# Side-chain preferences of a minibinder against a plant methionine sulfoxide reductase

This site on peptide-methionine (R)-S-oxide reductase from green plants poses a mixed chemical problem. It is built largely from loops, where aromatic rings and glycine-exposed backbone lie among charged side chains. A binder must cover nonpolar surface while accommodating groups that are costly to remove from water.

Target sequence: MAKLNTHTPESEWQKVLSKEEYYVLRQKGTERPGTGKFNKHSEPGTYNCKGCGTALYTSEMKFDSGCGWPAFWDEIPGAIDRHPCPGKKHVEITCKNCGGHLGHVFSKRQLHGAPQPKERHCVNSVSLDFVPKE

Starting 70-residue minibinder: ENLDEEMSEEEMEEMKEIMRAEMMRIAKEAKGFKEFFERAEEWGIKNAKNMELMEYYFEILDMIKELMLQ

Here is the predicted structure of the unmutated complex.
């Protein structure tokens, strides 16, 4: 079994990913809002990169975004690369191990006087696989 | 349809005004934050057609959440 990472040729990605997975993970597509299987998913475990299997988020980081995609307020340290978009407030995020497109990070509005997470990671369900907690 | 729709500045401002008005209407009608949130999500999924509109939607959503939960 070949190990998938940033050096994997696109032809190999096309063989192992579905058409929709390739569009999202490799061509930076966005799944239709409200259609992803993890949108309202609420179970203990981890959300891993669908492309390479790297753990990206824990279930404790997930919250209901109100936007039609799975959302997280933090990431597993070292799992995510950020790519600011010039002139835009949102930031593209990718899996650090394989470069697969995950979605975007948005700033959260802070509640008055409360320490609150500053970020909303809106992530395509197509980019994720879920591994339940034993 | 995948958050890639291009809009002129005038169209963008018009849609932001529509979005604000609709979110406020839903907030006035809803019987609490849960109903507001569900209805707002349904509207946002249908109408926030690019990433900039999605950013504005989140700002409104967070503002109303703050007001309703205080």

All structures and effects on binding described here were computed, not measured. Each step was made on the baseline, the best design up to that point.

## Asp62Pro + Glu66Asp

Asp62Pro + Glu66Asp, in binder helix 3, reduced predicted binding. In the baseline, Asp62 formed a salt bridge with target Arg120, and Glu66 formed one with target Arg109. The variant could not be placed reliably. Proline may have distorted the helix, but the two edits were not separated.

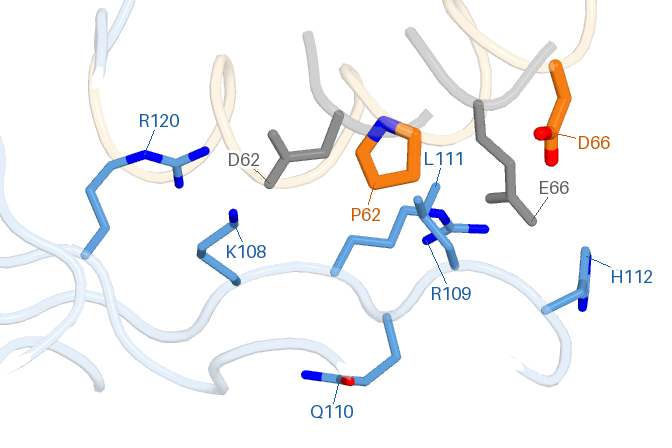
Asp62Pro + Glu66Asp overlaid on the baseline pose near target Arg109 and Arg120, with old side chains gray, new ones orange and target residues blue. Dashes in these pictures mark polar contacts in a single prediction; the text goes by what most predictions agree on, which may be fewer bonds.

## Asp62Leu

Asp62Leu scored below the baseline, and its binding geometry was uncertain. Leucine suits a helix but cannot pair with target Arg120, so the lost charge was a plausible cause.

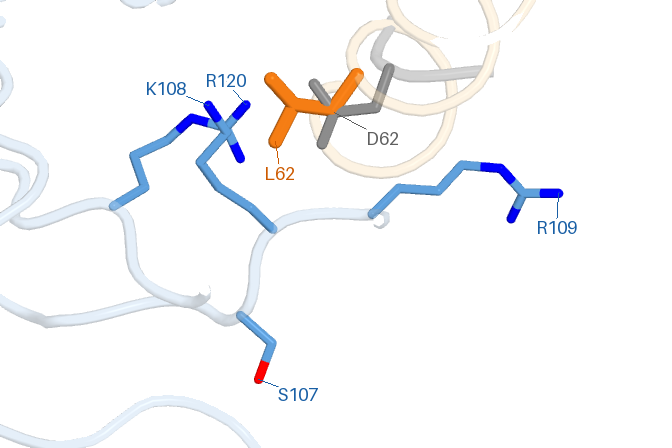
Asp62Leu overlaid on the baseline pose beside target Arg109 and Arg120.

## Leu3Trp

Leu3Trp, in the binder's N-terminal loop, greatly improved predicted binding and was carried forward. Leucine had rested against target Trp69, whereas tryptophan also reached Thr30 and Pro33. The broad indole probably covered more of this largely nonpolar patch. Elsewhere, binder Glu52 gained a salt bridge to target Lys88.

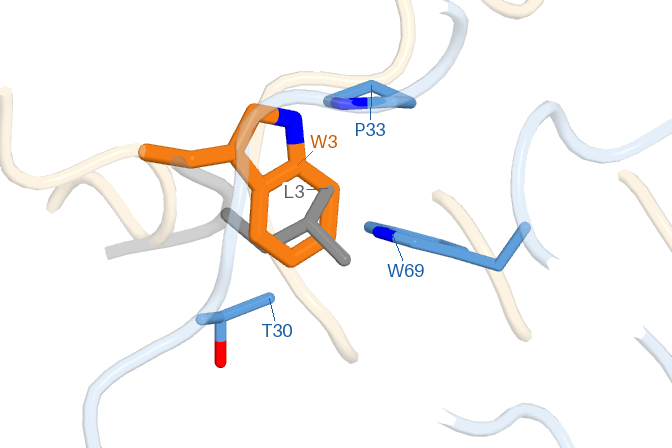
Leu3Trp with target Thr30, Pro33 and Trp69, the old binder overlaid on the new pose.

## Ile45Ser

Ile45Ser, in helix 2, underperformed in silico. Isoleucine had lain against target Pro33 and Gly68, while serine only grazed Pro33 and Cys67. A small polar group seemed a poor cover for this loop surface.

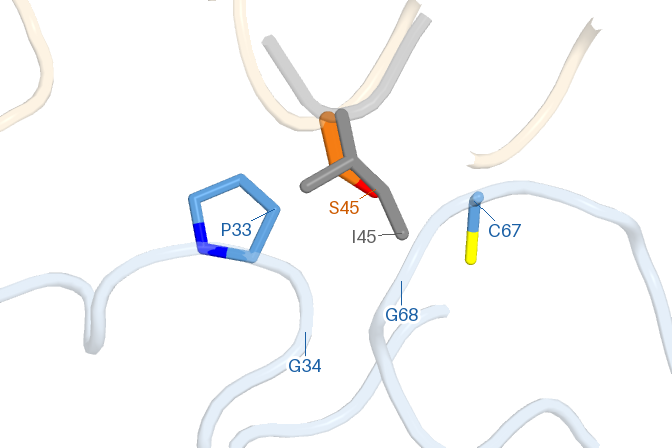
Ile45Ser beside target Pro33, Cys67 and Gly68.

## Glu55Gln + Lys65Gly

Glu55Gln + Lys65Gly, in helix 3, left predicted binding essentially unchanged and was not kept. Gln55 stayed against target Lys89 and Phe106 but traded glutamate's hydrogen bonds to His90 for bonds to Ser107, perhaps an even exchange. Gly65 gave up only a marginal contact with target Leu111.

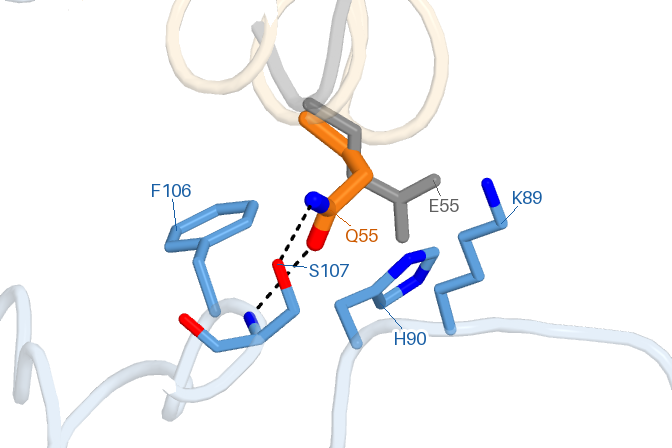
Glu55Gln among target Lys89, His90, Phe106 and Ser107.

## Trp3Met

Trp3Met was expected to reduce affinity. Methionine still met target Thr30 and Trp69 but lost Pro33, suggesting that a narrow, flexible chain could not replace the flat indole.

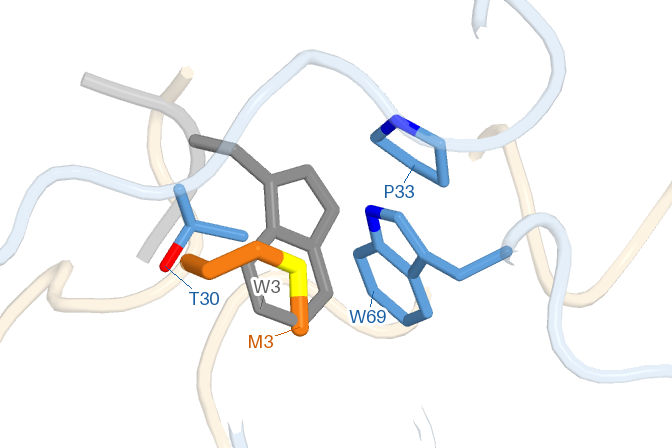
Trp3Met facing target Thr30, Pro33 and Trp69.

## Asp62Glu

Predicted binding fell with Asp62Glu. Glutamate preserved the salt bridge to target Arg120 but no longer lay against Arg109. Charge alone was apparently insufficient, and the shorter acid seemed to fit better.

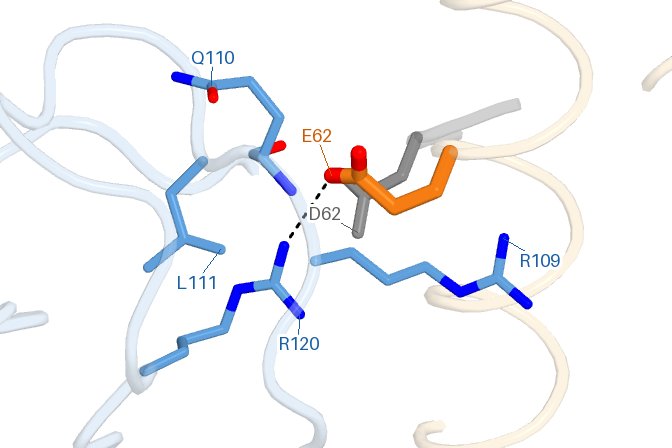
Asp62Glu near target Arg109 and Arg120.

## Glu41Lys + Glu66His

Glu41Lys + Glu66His scored about level with the baseline and was set aside. In helix 2, Glu41 had paired with target Lys40 while lying near the like-charged Asp64; lysine paired with Asp64 instead. His66 lost the bridge to target Arg109. Binder Asn2 gained a hydrogen bond to target Tyr23, while binder Glu38 approached target Asp64. These gains and losses may have cancelled.

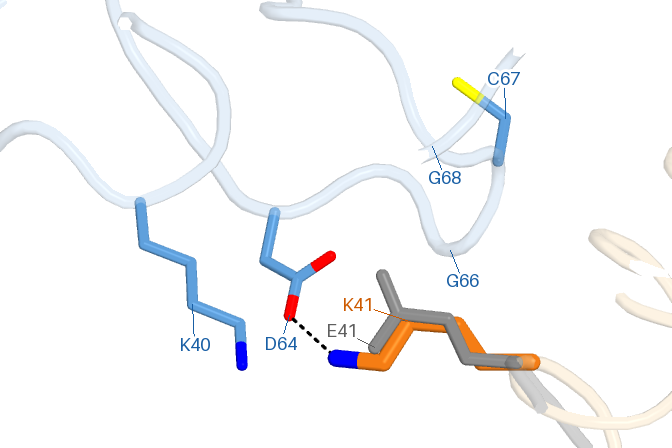
Glu41Lys with target Lys40, Asp64 and Gly66.

## Phe58Leu

Phe58Leu, in helix 3, outperformed the baseline in silico and was retained. Leucine kept the contacts with target Cys67, Phe106 and Arg120 but lost Cys122. Binder Met54 now reached target Pro33 and Cys67, and binder Trp3 reached target Arg32, although Glu55 lost a hydrogen bond to target His90. The smaller side chain may have let its neighbours settle closer.

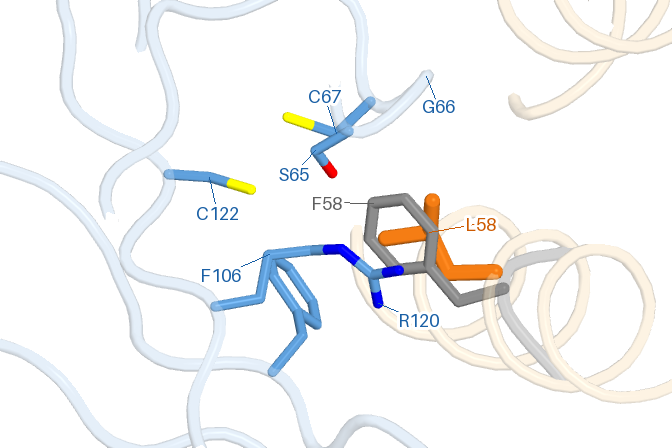
Phe58Leu among target Cys67, Phe106, Arg120 and Cys122.

## Trp3Phe

Trp3Phe was expected to hurt binding. Phenylalanine covered target Thr30, Pro33 and Trp69 but missed Arg32. Together with leucine and methionine, it suggested that the full extent of the indole mattered, beyond aromatic character alone.

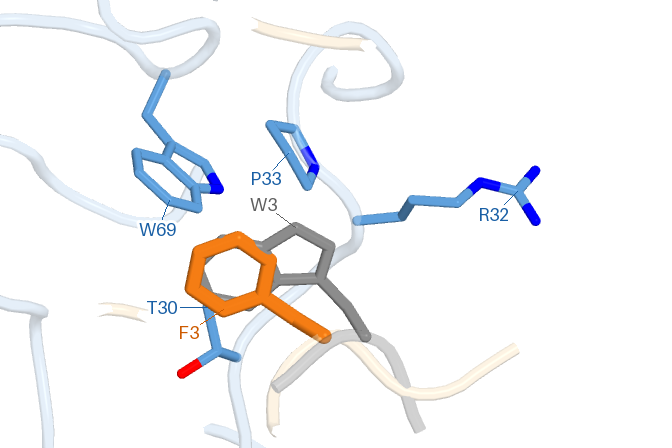
Trp3Phe beside target Thr30, Arg32, Pro33 and Trp69.

## Phe37Tyr + Lys65His

Phe37Tyr + Lys65His scored below the baseline. Phe37, in helix 2, had lain across target Asp64, Ser65 and Gly66, whereas tyrosine only brushed Ser65. His65 replaced a positive charge near target Lys108 and contacted Leu111, and binder Asp62 gained a hydrogen bond to the target Arg109 backbone. Lost ring packing was a plausible cost, although neither edit was tested alone.

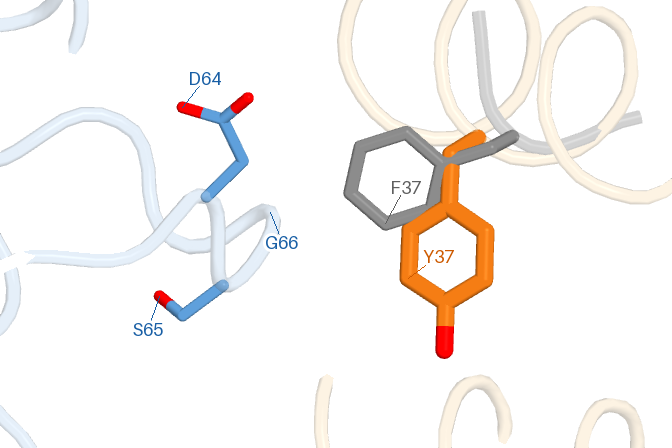
Phe37Tyr next to target Asp64, Ser65 and Gly66.

## Asp62Trp

Asp62Trp sharply reduced predicted binding. The salt bridge to target Arg120 disappeared, and the indole instead met target Phe63 and Ser65, hydrogen bonding to the latter's backbone. Despite some gains elsewhere, binder Phe37, Met51 and Glu55 lost packing against target Ser65, His104 and Lys89, respectively. The bulky ring probably disturbed the wider interface.

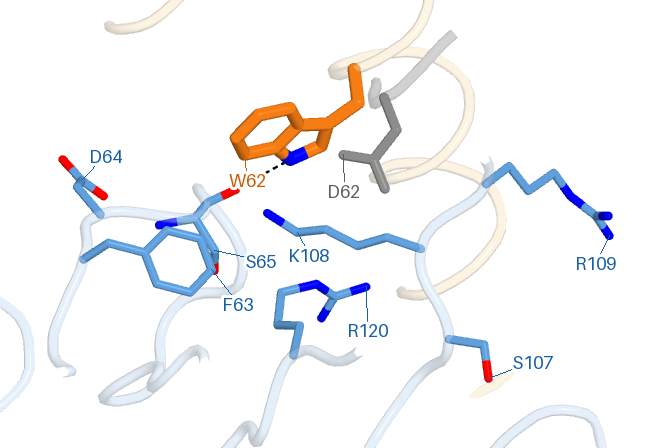
Asp62Trp with target Phe63, Ser65 and Arg120.

## Ile45Val

Ile45Val made little difference to predicted binding, and isoleucine stayed. Valine preserved the contacts with target Pro33 and Gly68, so a shorter branched hydrocarbon appeared sufficient where serine had not been.

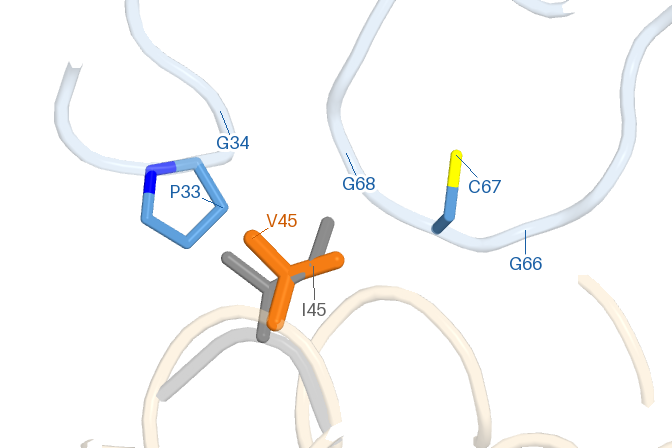
Ile45Val beside target Pro33 and Gly68.

## Met51Leu + Glu66Ile

Met51Leu + Glu66Ile, in helix 3, was expected to enhance affinity and became the baseline. Leu51 kept target His90 and His104 but lost Phe106. Ile66 exchanged the salt bridge to target Arg109 for packing along Arg109, Gln110 and Leu111, and binder Asp62 gained a hydrogen bond to the Arg109 backbone. Arginine and glutamine have hydrocarbon stems that can suit a nonpolar partner, but neither edit could be credited alone.

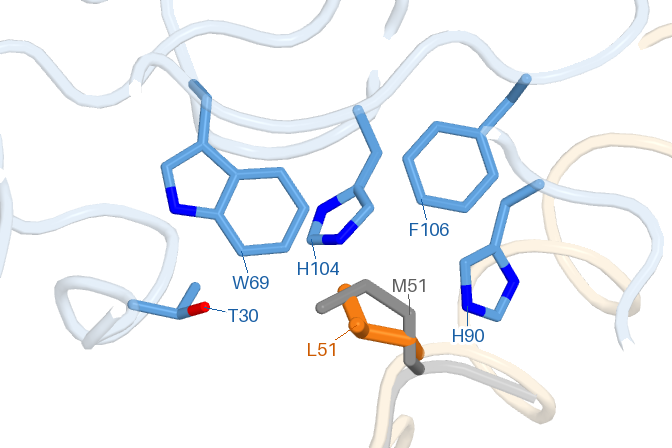
Met51Leu near target His90, His104 and Phe106.

## Asp62Tyr

Asp62Tyr scored far below the baseline. Tyrosine gave up target Arg109 and Arg120 for Ser65 and Leu111, hydrogen bonding to the Ser65 backbone as tryptophan had. Binder Glu55 took over the bridge to target Arg120 but left Lys89, and binder Glu52 lost its bridge to target Lys88. The rearranged contacts apparently could not make up for the aspartate.

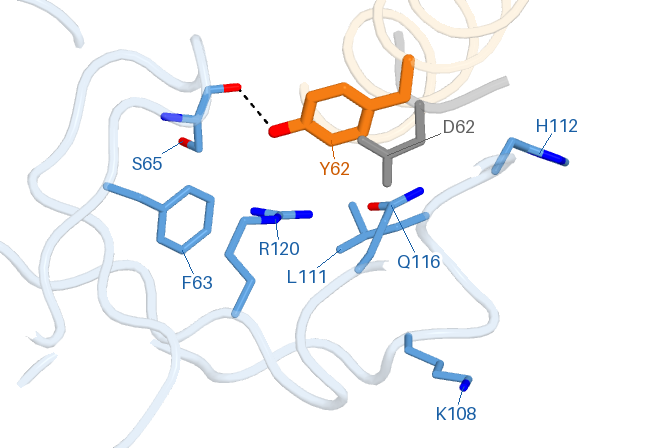
Asp62Tyr among target Ser65, Leu111 and Arg120.

## Asn2Gln

Asn2Gln, in the N-terminal loop, was roughly neutral in silico and was not adopted. Glutamine rested on target Tyr23, which asparagine had only skimmed, but the fuller contact brought no evident benefit.

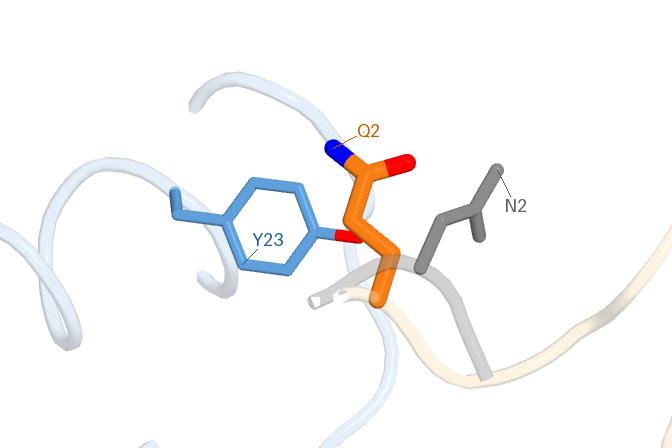
Asn2Gln beside target Tyr23.

## Leu51Phe

With Leu51Phe, predicted binding was about the same, so leucine remained. The ring kept target His90 and His104 and added Thr30 and Phe106. The contacts did not explain why this wider coverage failed to help.

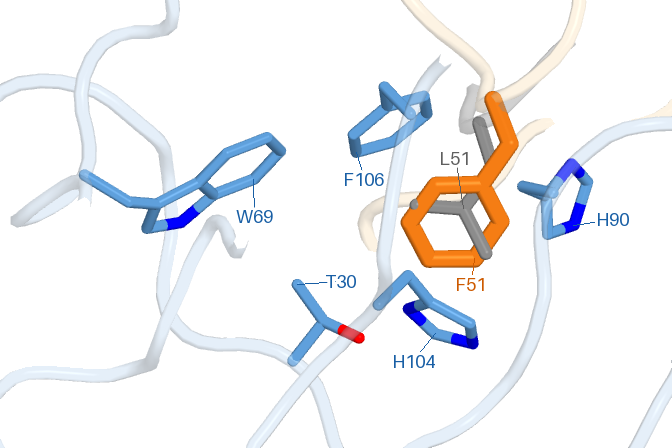
Leu51Phe with target Thr30, His90, His104 and Phe106.

## Glu1Arg

Glu1Arg scored on a par with the baseline and was not kept. Glutamate had made glancing contact with target Arg32, whereas arginine hydrogen bonded to target Tyr23 through its own backbone. Binder Glu41 also no longer sat close to target Asp64. The terminal side chain seemed to matter little.

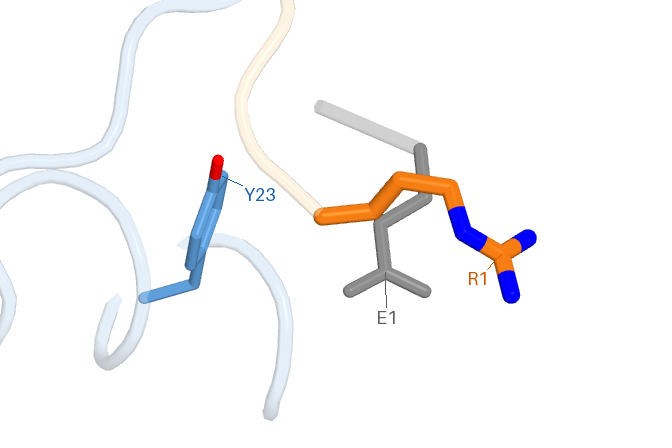
Glu1Arg near target Tyr23.

## Phe37His + Ile66Gln

Phe37His + Ile66Gln left predicted binding about unchanged, and the baseline stood. His37 contacted only target Asp64, and Gln66 only target Arg109, but each hydrogen bonded to its partner. These polar interactions may have offset the narrower packing.

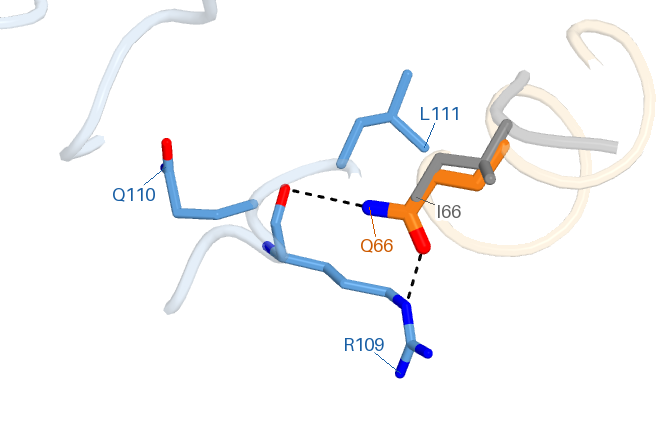
Ile66Gln alongside target Arg109, Gln110 and Leu111.

## Leu3Trp + Met51Leu + Phe58Leu + Glu66Ile

The best design of the series carried Leu3Trp + Met51Leu + Phe58Leu + Glu66Ile. It scored far above the starting design, and its interface was predicted with confidence.

Final sequence: ENWDEEMSEEEMEEMKEIMRAEMMRIAKEAKGFKEFFERAEEWGIKNAKNLELMEYYLEILDMIKILMLQ

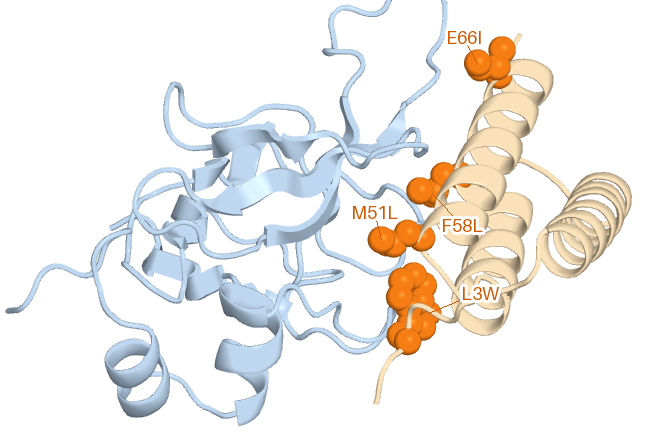
The final complex, with the target pale blue, the binder pale orange and side chains that differ from the start as orange spheres.

## What the predictions favored

The clearest preferences were at binder positions 3 and 62. The predictions favored tryptophan at 3, spanning target Thr30, Arg32, Pro33 and Trp69, and aspartate at 62, paired with target Arg120 beside Arg109. Every replacement tried at 62 underperformed, even glutamate.

Elsewhere they favored leucine over phenylalanine at binder position 58, against target Cys67 and Phe106, and isoleucine or valine at 45, against target Pro33. Leu51 and Ile66 were favored as a pair, with phenylalanine equally acceptable at 51. Phe37 covered the target loop from Asp64 to Gly66, though histidine was tolerated there together with Gln66. The binder's Glu41, Glu52 and Glu59 paired with target lysines in the model, but their individual value was untested. Positions 1 and 2 tolerated the edits tried.

The predictions argued against smaller side chains at 3, serine at 45, the combination Phe37Tyr + Lys65His and, most strongly, large aromatic rings at 62.